Target: ferrous iron transporter FeoA-like domain-containing protein, from Planctomycetales (possibly one domain of it).

Target sequence: MVTQSRHFADLPPANPVLLTDVSAGVMARVTEIAGHCEDALRLKALGVCSGRTVQVAAAGDPLIVRVAGARVGVSARLAQQVSVVPQLAPPAAAR

Starting binder sequence: SPDHHWLVRVRVQGRVYLFIEDTRADGERSLAALRRRLRRDGVPLGDLRAEIRRITSEALAAQ

Predicted structure:
């Protein structure tokens, strides 16, 4: 792929994926939560909000996601509302 | 839209699991599903403690 430097402040990498598509074990940073404001409030109460790093501990429905010192169940429906960017390399994950 | 939800909190083997569900029945199903998954994975369940508690949408919004 041929790309050019941007002239504005760079944004984070432009390839977010849905949380449902993240493989078990992968760390990811939440970039956007779509859908109803009630869904966003539920996810925030579980610790899943924009800017937070999460890890998929178990795939399936519900997904089990490690965040903020807890493991939270996120239904597949809710997980489809969550956009994330898989992260390269917190040092522990990179090894 | 409901004005409340159901928080499921489970502590087992030093881990905390959280779910928020629309109905108490859904909360009970999530707890049962978690128990089955943990048992399948060989996790001892003897120290499991669970709570299913109503929370208001106002409490969620105050986060």
């Amino acid at each position: 792929m041929v790309t050019q430097s941007r002239h504005f402040a760079d944004l984070p990498p432009a390839n977010p994926v849905l949380l449902t598509d993240v493989s078990a074990g992968v760390m990811a940073r939440v970039t956007e939560i779509a859908g109803h404001c009630e869904d966003a409030l539920r996810l925030k109460a579980l610790g899943v909000c924009s800017g937070r790093t999460v890890q998929v501990a178990a795939a399936g429905d519900p997904l089990i996601v490690r965040v903020a010192g807890a493991r939270v169940g996120v239904s597949a429906r809710l997980a489809q509302q969550v956009s994330v960017v898989p992260q390269l390399a917190p040092p522990a994950a990179a090894r | 839209s409901p004005d409340h939800h159901w928080l499921v909190r489970v502590r087992v083997q030093g881990r905390v699991y959280l779910f928020i569900e629309d109905t108490r029945a859904d909360g009970e199903r999530s707890l049962a599903a978690l128990r089955r998954r943990l048992r399948r994975d060989g996790v001892p369940l003897g120290d499991l403690r669970a709570e299913i508690r109503r929370i208001t949408s106002e409490a969620l919004a105050a986060q």

Every structure here, and every gain, loss or neutral result, is a computed estimate, not a laboratory measurement.

### Step 1: binder positions 5 and 17

What happens if two aromatic residues go in together, histidine 5 to tryptophan and tyrosine 17 to tryptophan? In the starting binder, His5 on strand 1 only grazes the target's Glu38 and Arg42. Tyr17 on strand 2 lies against the target's Ile64 and Arg71.

Prediction: affinity is much lower than for the starting design, which stays the current lead. The model no longer places the binder reliably, so there are no new contacts to interpret. Two bulky side chains arriving at once may be hard to accommodate, but the pair cannot show which change does the harm.

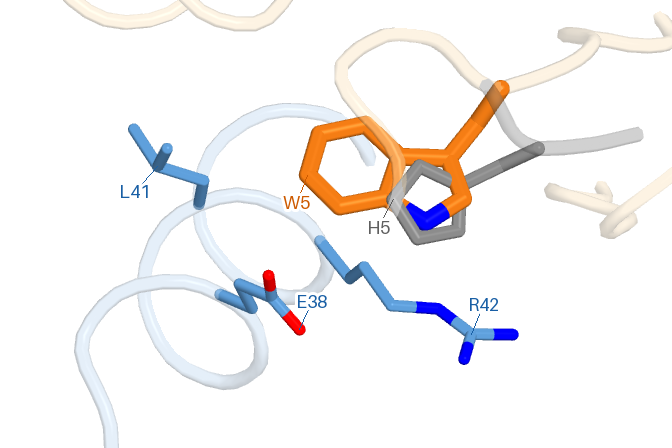
Histidine 5 to tryptophan, with the old side chain in gray, the new one in orange and the target's Glu38, Leu41 and Arg42 in blue. Only one of the repeated predictions is pictured each time, with dashes for its possible hydrogen bonds; the discussion ignores those that don't recur across predictions.

### Step 2: binder positions 5 and 22

What if histidine 5 to tryptophan is paired instead with aspartate 22 to glutamate? His5 still makes only slight contact with the target's Glu38 and Arg42. Asp22, in the loop after strand 2, forms a salt bridge with the target's Arg42.

Prediction: this pair ranks better and becomes the current lead. Trp5 now lies against the target's Arg42, and Glu22 keeps the salt bridge. The binder's Glu21 adds another to the same arginine, while Ile20 loses its contact there and Gln63 leaves the target's Ala45. A likely reason is that Arg42 suits both a flat aromatic surface and negative charge. The two changes are not separated.

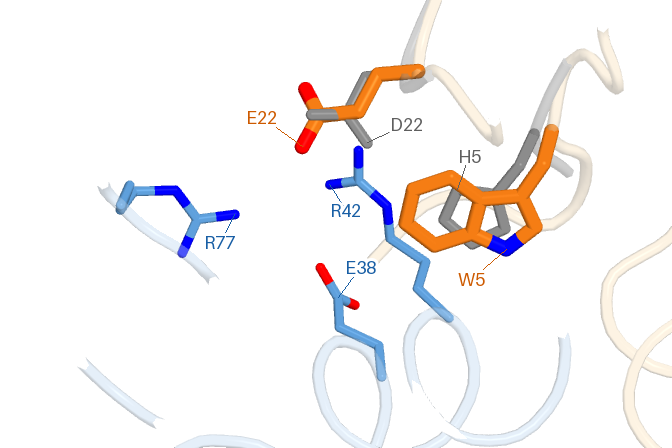
Histidine 5 to tryptophan and aspartate 22 to glutamate, with the target's Glu38, Arg42 and Arg77.

### Step 3: binder position 20

What does isoleucine 20 to proline do on its own? Ile20 sits near the end of strand 2. Its side chain rests on the target's Leu46, and its backbone hydrogen-bonds to the target's Arg42.

Prediction: the change is expected to help by a large margin, and proline 20 joins the current lead. Pro20 keeps its contact with Leu46 but gives up the backbone hydrogen bond, as proline has no backbone N-H. The binder's Leu7 and Leu18 now also reach Leu46. Against that, Glu21 loses its salt bridge to Arg42, and Glu22 comes near the target's like-charged Asp39. The extra nonpolar contact around Leu46 may explain part of the gain, though probably not its full size.

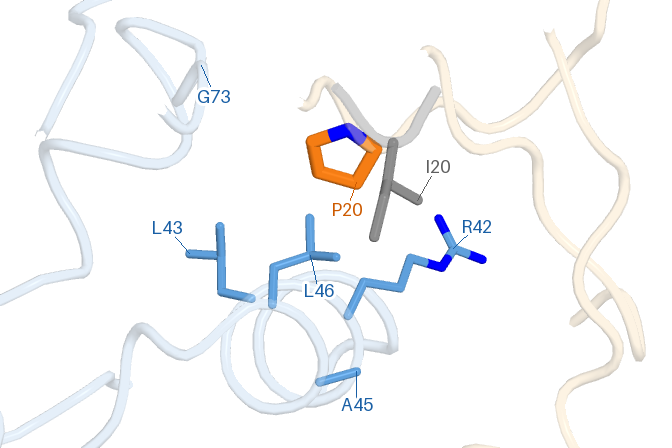
Isoleucine 20 to proline, with the target's Arg42, Leu43, Ala45, Leu46 and Gly73.

### Step 4: binder positions 17 and 22

Can the binder spare a hydroxyl and a charge, through tyrosine 17 to phenylalanine and glutamate 22 to glutamine? Tyr17 touches the target's Ile64 and Arg71. Glu22 holds a salt bridge with Arg42, though it also sits near the like-charged Asp39.

Prediction: the calculation strongly disfavors this pair, and the current lead is unchanged. Phe17 still touches Arg71 but not Ile64, and Gln22 has only slight contact with Arg42. The binder's Ser1 gains contact with the target's Glu38. Glutamine is neutral and cannot form a salt bridge, which probably matters here, but the changes arrive together and the share of each is unknown.

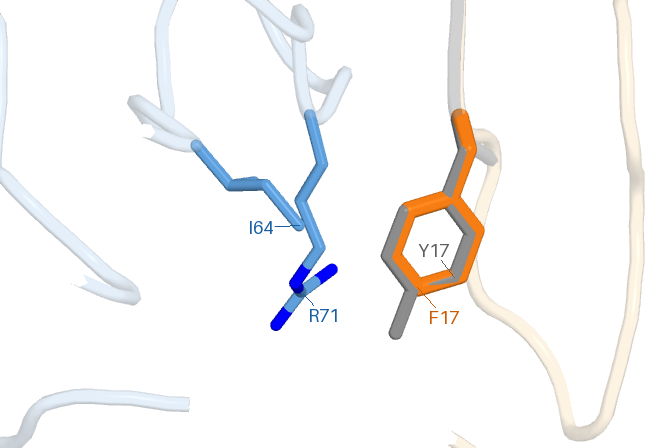
Tyrosine 17 to phenylalanine, with the target's Ile64 and Arg71.

### Step 5: binder positions 15 and 19

How does strand 2 take arginine 15 to lysine together with phenylalanine 19 to asparagine? Arg15 lies along the target's Arg71, so two positive charges are close. Phe19 covers the target's Pro62 and Gly73.

Prediction: binding is sharply diminished, and the current lead stands. The binder's placement is too uncertain to read new contacts. Lysine would keep the positive charge near Arg71, and asparagine would put a polar group where an aromatic ring had been. Either could contribute, and the test does not separate them.

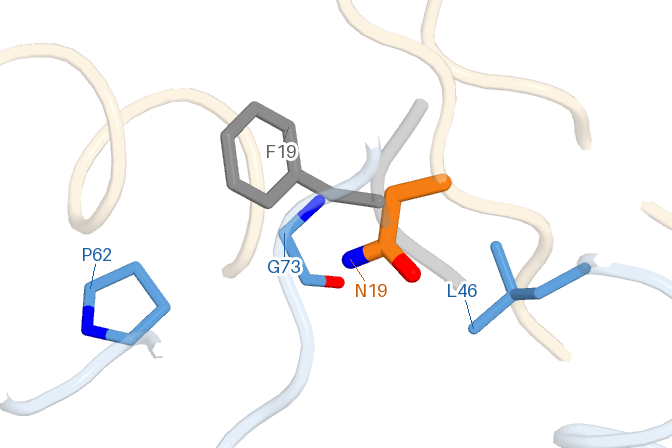
Phenylalanine 19 to asparagine, with the target's Leu46, Pro62 and Gly73.

### Step 6: binder positions 19 and 37

What if phenylalanine 19 to serine is combined with arginine 37 to isoleucine? Phe19 again covers the target's Pro62 and Gly73. Arg37, on helix 1, uses its side chain to hydrogen-bond to the backbone of Pro62.

Prediction: the pair ranks far worse, and the current lead is kept. No dependable arrangement of the complex emerges. Serine is small and polar, and isoleucine cannot make a side-chain hydrogen bond, so both old interactions would probably weaken. Their separate effects remain unknown.

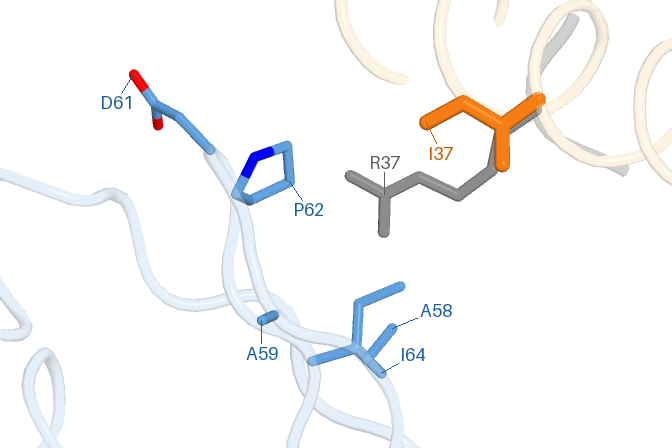
Arginine 37 to isoleucine, laid onto the earlier design's pose, with the target's Ala58, Ala59, Asp61, Pro62 and Ile64.

### Step 7: binder positions 15 and 17

What follows from arginine 15 to glutamine with tyrosine 17 to tryptophan? Arg15 packs along the target's Arg71 despite their matching charges, and Tyr17 touches Ile64 and Arg71.

Prediction: affinity is higher, and both changes enter the current lead. Gln15 now hydrogen-bonds to Arg71, and Trp17 keeps both of the tyrosine's contacts. Replacing a positive charge with a neutral polar group probably eases repulsion at Arg71. Tryptophan 17 did badly in step 1, in a different binder and with a different partner, so its effect seems to depend on its surroundings.

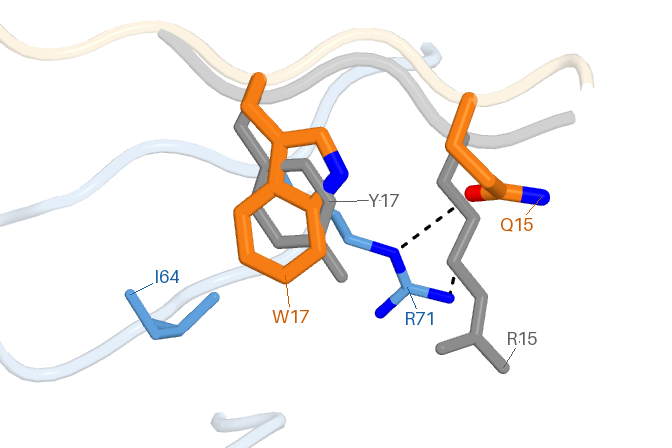
Tyrosine 17 to tryptophan and arginine 15 to glutamine, with the target's Ile64 and Arg71.

### Step 8: binder positions 5 and 37

Would smaller or more flexible side chains serve, through tryptophan 5 to phenylalanine and arginine 37 to methionine? Trp5 packs against the target's Arg42 and Ala45. Arg37 now has only light contact with Ala58, Pro62 and Ile64.

Prediction: the pair ranks worse, so the current lead remains. Phe5 keeps Arg42 but loses Ala45, and Met37 has no lasting contact with the target. Trp17 also lets go of Ile64. Two gains do not make up for this: a backbone hydrogen bond from the binder's His4 to Arg42, and contact between the binder's Leu60 and the target's Leu41. Phenylalanine's smaller surface may account for the lost Ala45 contact.

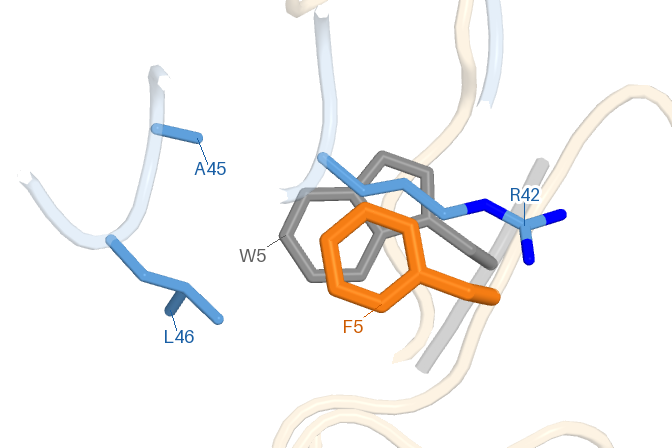
Tryptophan 5 to phenylalanine, with the target's Arg42, Ala45 and Leu46.

### Step 9: binder positions 37 and 40

What do arginine 37 to tyrosine and arginine 40 to glutamate do together on helix 1? Arg37 lightly touches the target's Ala58, Pro62 and Ile64. Arg40 has no steady contact with the target.

Prediction: the changes are expected to hurt, and neither is carried forward. Tyr37 fails to hold the old contacts, and Glu40 makes none. The loss at position 37 is a plausible cause, but this pair alone cannot rule out an effect from reversing the charge at position 40.

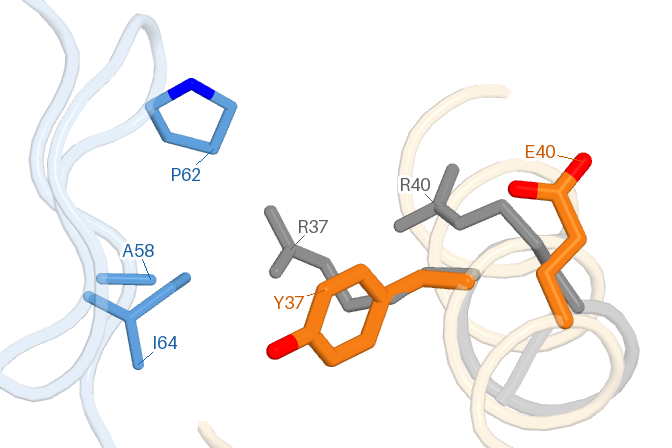
Arginine 37 to tyrosine and arginine 40 to glutamate, with the target's Ala58, Pro62 and Ile64.

### Step 10: binder position 37

And arginine 37 to tyrosine alone? The starting point is the same: an arginine on helix 1 in light contact with the target's Ala58, Pro62 and Ile64.

Prediction: affinity is lower, and arginine 37 stays in the current lead. Tyr37 makes no steady contact with the target. With nothing else altered, the loss belongs to this change. Tyrosine lacks arginine's positive charge and long, flexible chain, and one or both may be what keeps arginine in touch with this surface.

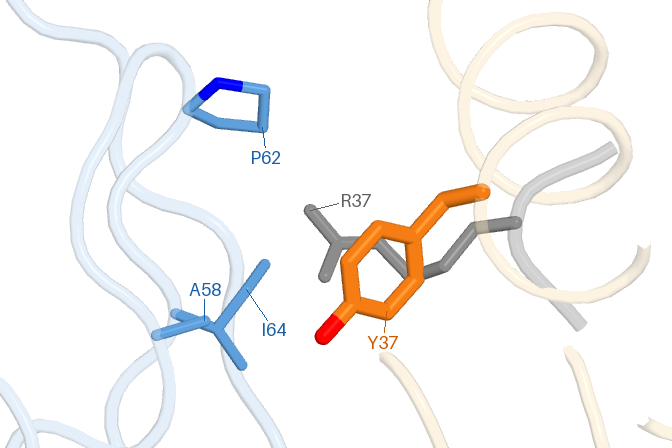
Arginine 37 to tyrosine, with the target's Ala58, Pro62 and Ile64.

### Step 11: binder positions 37 and 61

Does the picture shift when arginine 37 to tyrosine is joined by alanine 61 to leucine? Arg37 has its light contacts with Ala58, Pro62 and Ile64. Ala61, on helix 2, has no steady contact with the target.

Prediction: the pair ranks far worse, and the current lead is untouched. The complex is not placed well enough to show what Tyr37 or Leu61 would touch. Tyrosine 37 is already unfavorable alone, but the larger drop has no clear explanation in the contacts.

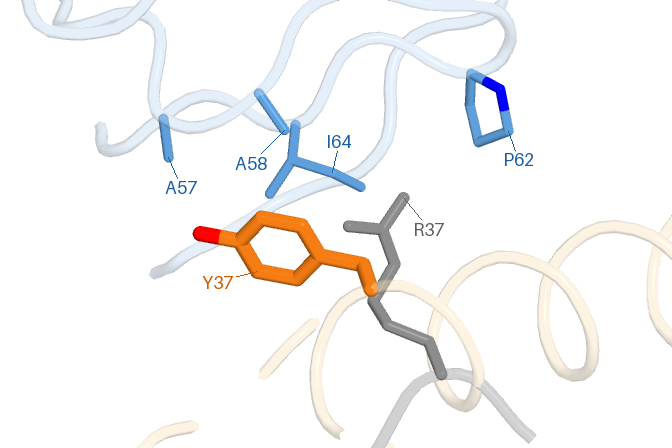
Arginine 37 to tyrosine, with the target's Ala57, Ala58, Pro62 and Ile64.

### Step 12: binder position 19

What does one added hydroxyl do, in phenylalanine 19 to tyrosine? Phe19, on strand 2, packs against the target's Gly73.

Prediction: the change is disfavored by the calculation, and phenylalanine stays. Tyr19 still packs against Gly73, so the listed contacts do not explain the loss. One possibility is that the added polar group is poorly suited to this spot.

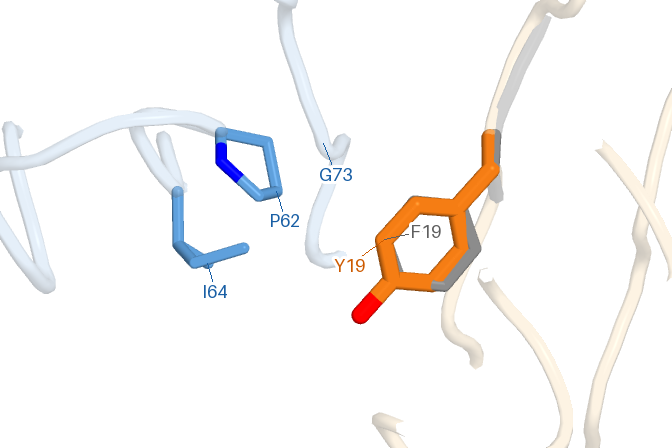
Phenylalanine 19 to tyrosine, with the target's Pro62, Ile64 and Gly73.

### Step 13: binder positions 7 and 15

Proline is already present at position 20. What about leucine 7 to proline and glutamine 15 to proline? Leu7 on strand 1 packs on the target's Leu46, and Gln15 on strand 2 hydrogen-bonds to Arg71.

Prediction: binding is greatly diminished, and the current lead holds. The model settles on no reliable complex. Proline has no side-chain group to replace glutamine's hydrogen bond, a likely part of the cost, though the two changes are not tested apart.

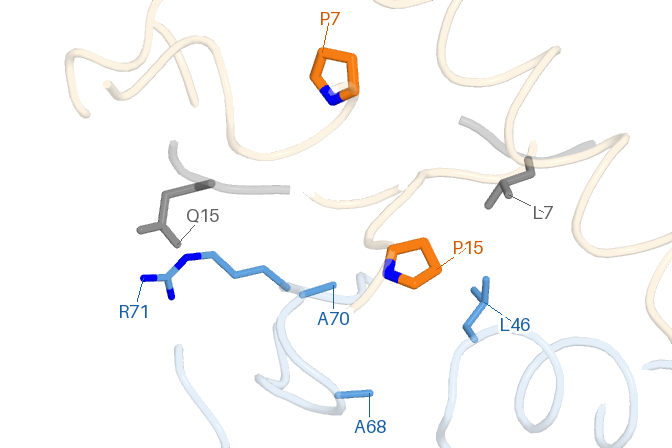
Glutamine 15 to proline and leucine 7 to proline, laid onto the earlier design's pose, with the target's Leu46, Ala68, Ala70 and Arg71.

### Step 14: binder positions 54 and 61

What if alanine 61 to leucine comes with arginine 54 to tyrosine instead? Neither Ala61 on helix 2 nor Arg54 on strand 3 has steady contact with the target.

Prediction: this pair ranks better and becomes the current lead. Leu61 now packs against the target's Leu41, Lys44 and Ala45, while Tyr54 still touches nothing there. The binder's Ser57 gains contact with Leu41 and a side-chain hydrogen bond to the backbone of Arg42. Trp5 trades Ala45 for Leu46, and Leu7 loses its firm hold on Leu46. Leucine's larger nonpolar surface is a reasonable explanation, but tyrosine 54 could still contribute indirectly.

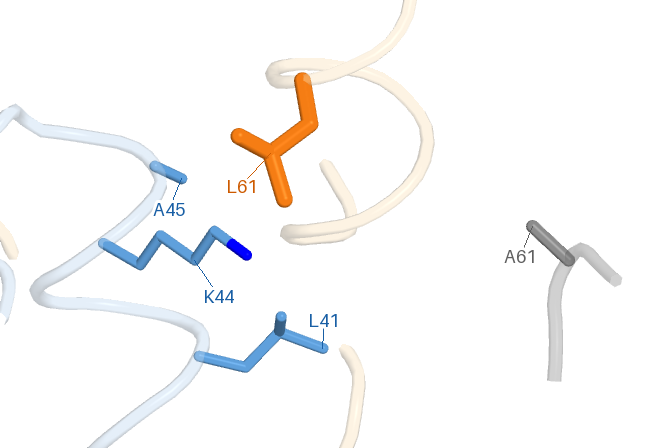
Alanine 61 to leucine, with the old binder laid onto the new pose and the target's Leu41, Lys44 and Ala45.

### Step 15: binder positions 16 and 58

How do valine 16 to lysine and glutamate 58 to valine fare? Val16 on strand 2 packs on the target's Ala70 and pairs backbone to backbone with Arg71. Glu58 on helix 2 rests against Leu41.

Prediction: the pair is expected to hurt, and the current lead stays. Lys16 keeps both of valine's interactions, but Val58 loses Leu41. Ser57 also leaves Leu41, Trp5 leaves Leu46 and Pro20 leaves Arg42, while Leu7 regains Leu46. Valine's shorter side chain may explain the gap at position 58. The cost of lysine 16, if any, is not isolated.

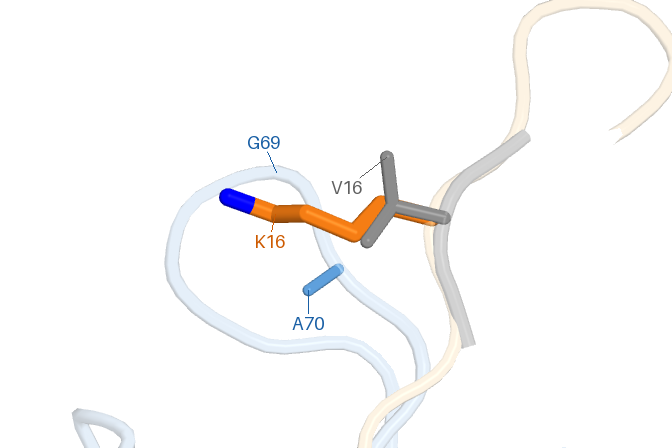
Valine 16 to lysine, with the target's Gly69 and Ala70.

### Step 16: binder positions 7 and 19

Can the strands take leucine 7 to lysine and phenylalanine 19 to isoleucine? Leu7 has slight contact with the target's Leu46, and Phe19 packs on Gly73.

Prediction: affinity is much lower, and neither change is kept. The new side chains cannot be placed with any assurance. A charged lysine beside nonpolar Leu46 is a probable mismatch, but isoleucine 19 also removes an aromatic ring, so the blame stays shared.

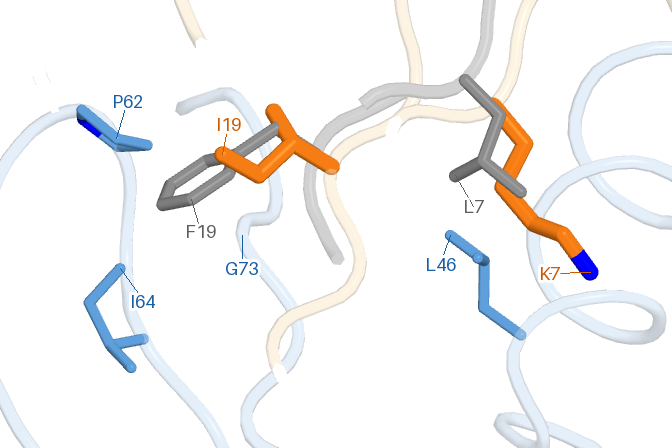
Phenylalanine 19 to isoleucine and leucine 7 to lysine, with the target's Leu46, Pro62, Ile64 and Gly73.

### Step 17: binder positions 18 and 19

What about two nonpolar replacements, leucine 18 to isoleucine and phenylalanine 19 to alanine? Leu18 packs on the target's Leu46, Ala70 and Val72, and its backbone pairs with Arg71 and Gly73. Phe19 packs on Gly73.

Prediction: the pair ranks far worse, and the current lead remains in place. No trustworthy contacts can be read. Alanine offers much less surface than phenylalanine, which probably weakens the packing, but the effect of isoleucine 18 is not known separately.

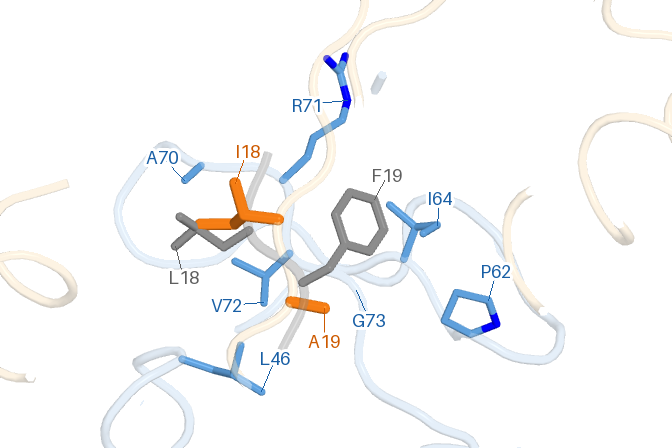
Leucine 18 to isoleucine and phenylalanine 19 to alanine, with the target's Leu46, Pro62, Ile64, Ala70, Arg71, Val72 and Gly73.

### What this target wants from a binder

The design from step 14 is the overall best, and its predicted affinity is far higher than the starting binder's. It carries tryptophan 5, glutamine 15, tryptophan 17, proline 20, glutamate 22, tyrosine 54 and leucine 61.

Final binder sequence: SPDHWWLVRVRVQGQVWLFPEETRADGERSLAALRRRLRRDGVPLGDLRAEIRYITSEALLAQ

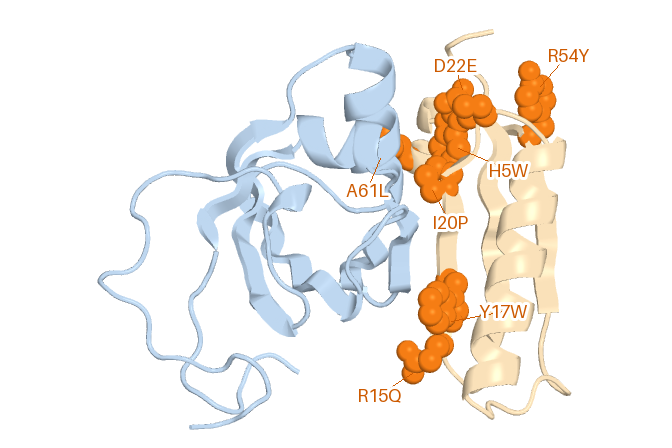
The whole final complex, with the target in pale blue, the binder in pale orange and the side chains that differ from the start as orange spheres.

The predictions favor a binder whose strand 2 runs along the target's Arg71 to Gly73, with backbone pairing from Val16 and Leu18. Leu18 also supplies nonpolar contact with Leu46, Ala70 and Val72. At position 19, phenylalanine is the safest choice: tyrosine alone is worse, and asparagine, serine, isoleucine and alanine all fail in pairs.

The target's arginines call for matched chemistry. Near Arg42, the predictions favor tryptophan at binder position 5 and an acid at position 22, where Glu22 also reaches Arg77 in the final design. Near Arg71, neutral glutamine 15 looks better suited than a positive charge, though it arrived with tryptophan 17. That tryptophan is favored only in the later setting.

Around Leu41, Ala45 and Leu46, nonpolar surface is favored, from proline 20 and probably leucine 61. Proline 20 has the clearest support, since it was tested alone. Arginine 37 is worth keeping even though its contacts are light: tyrosine is worse alone, and isoleucine and methionine do poorly in pairs.

The predictions advise against losing the acid at 22, trimming the aromatic at 19, or assuming that proline's success at 20 carries over to 7 and 15. Where changes were tested only in pairs, these remain leads to retest singly.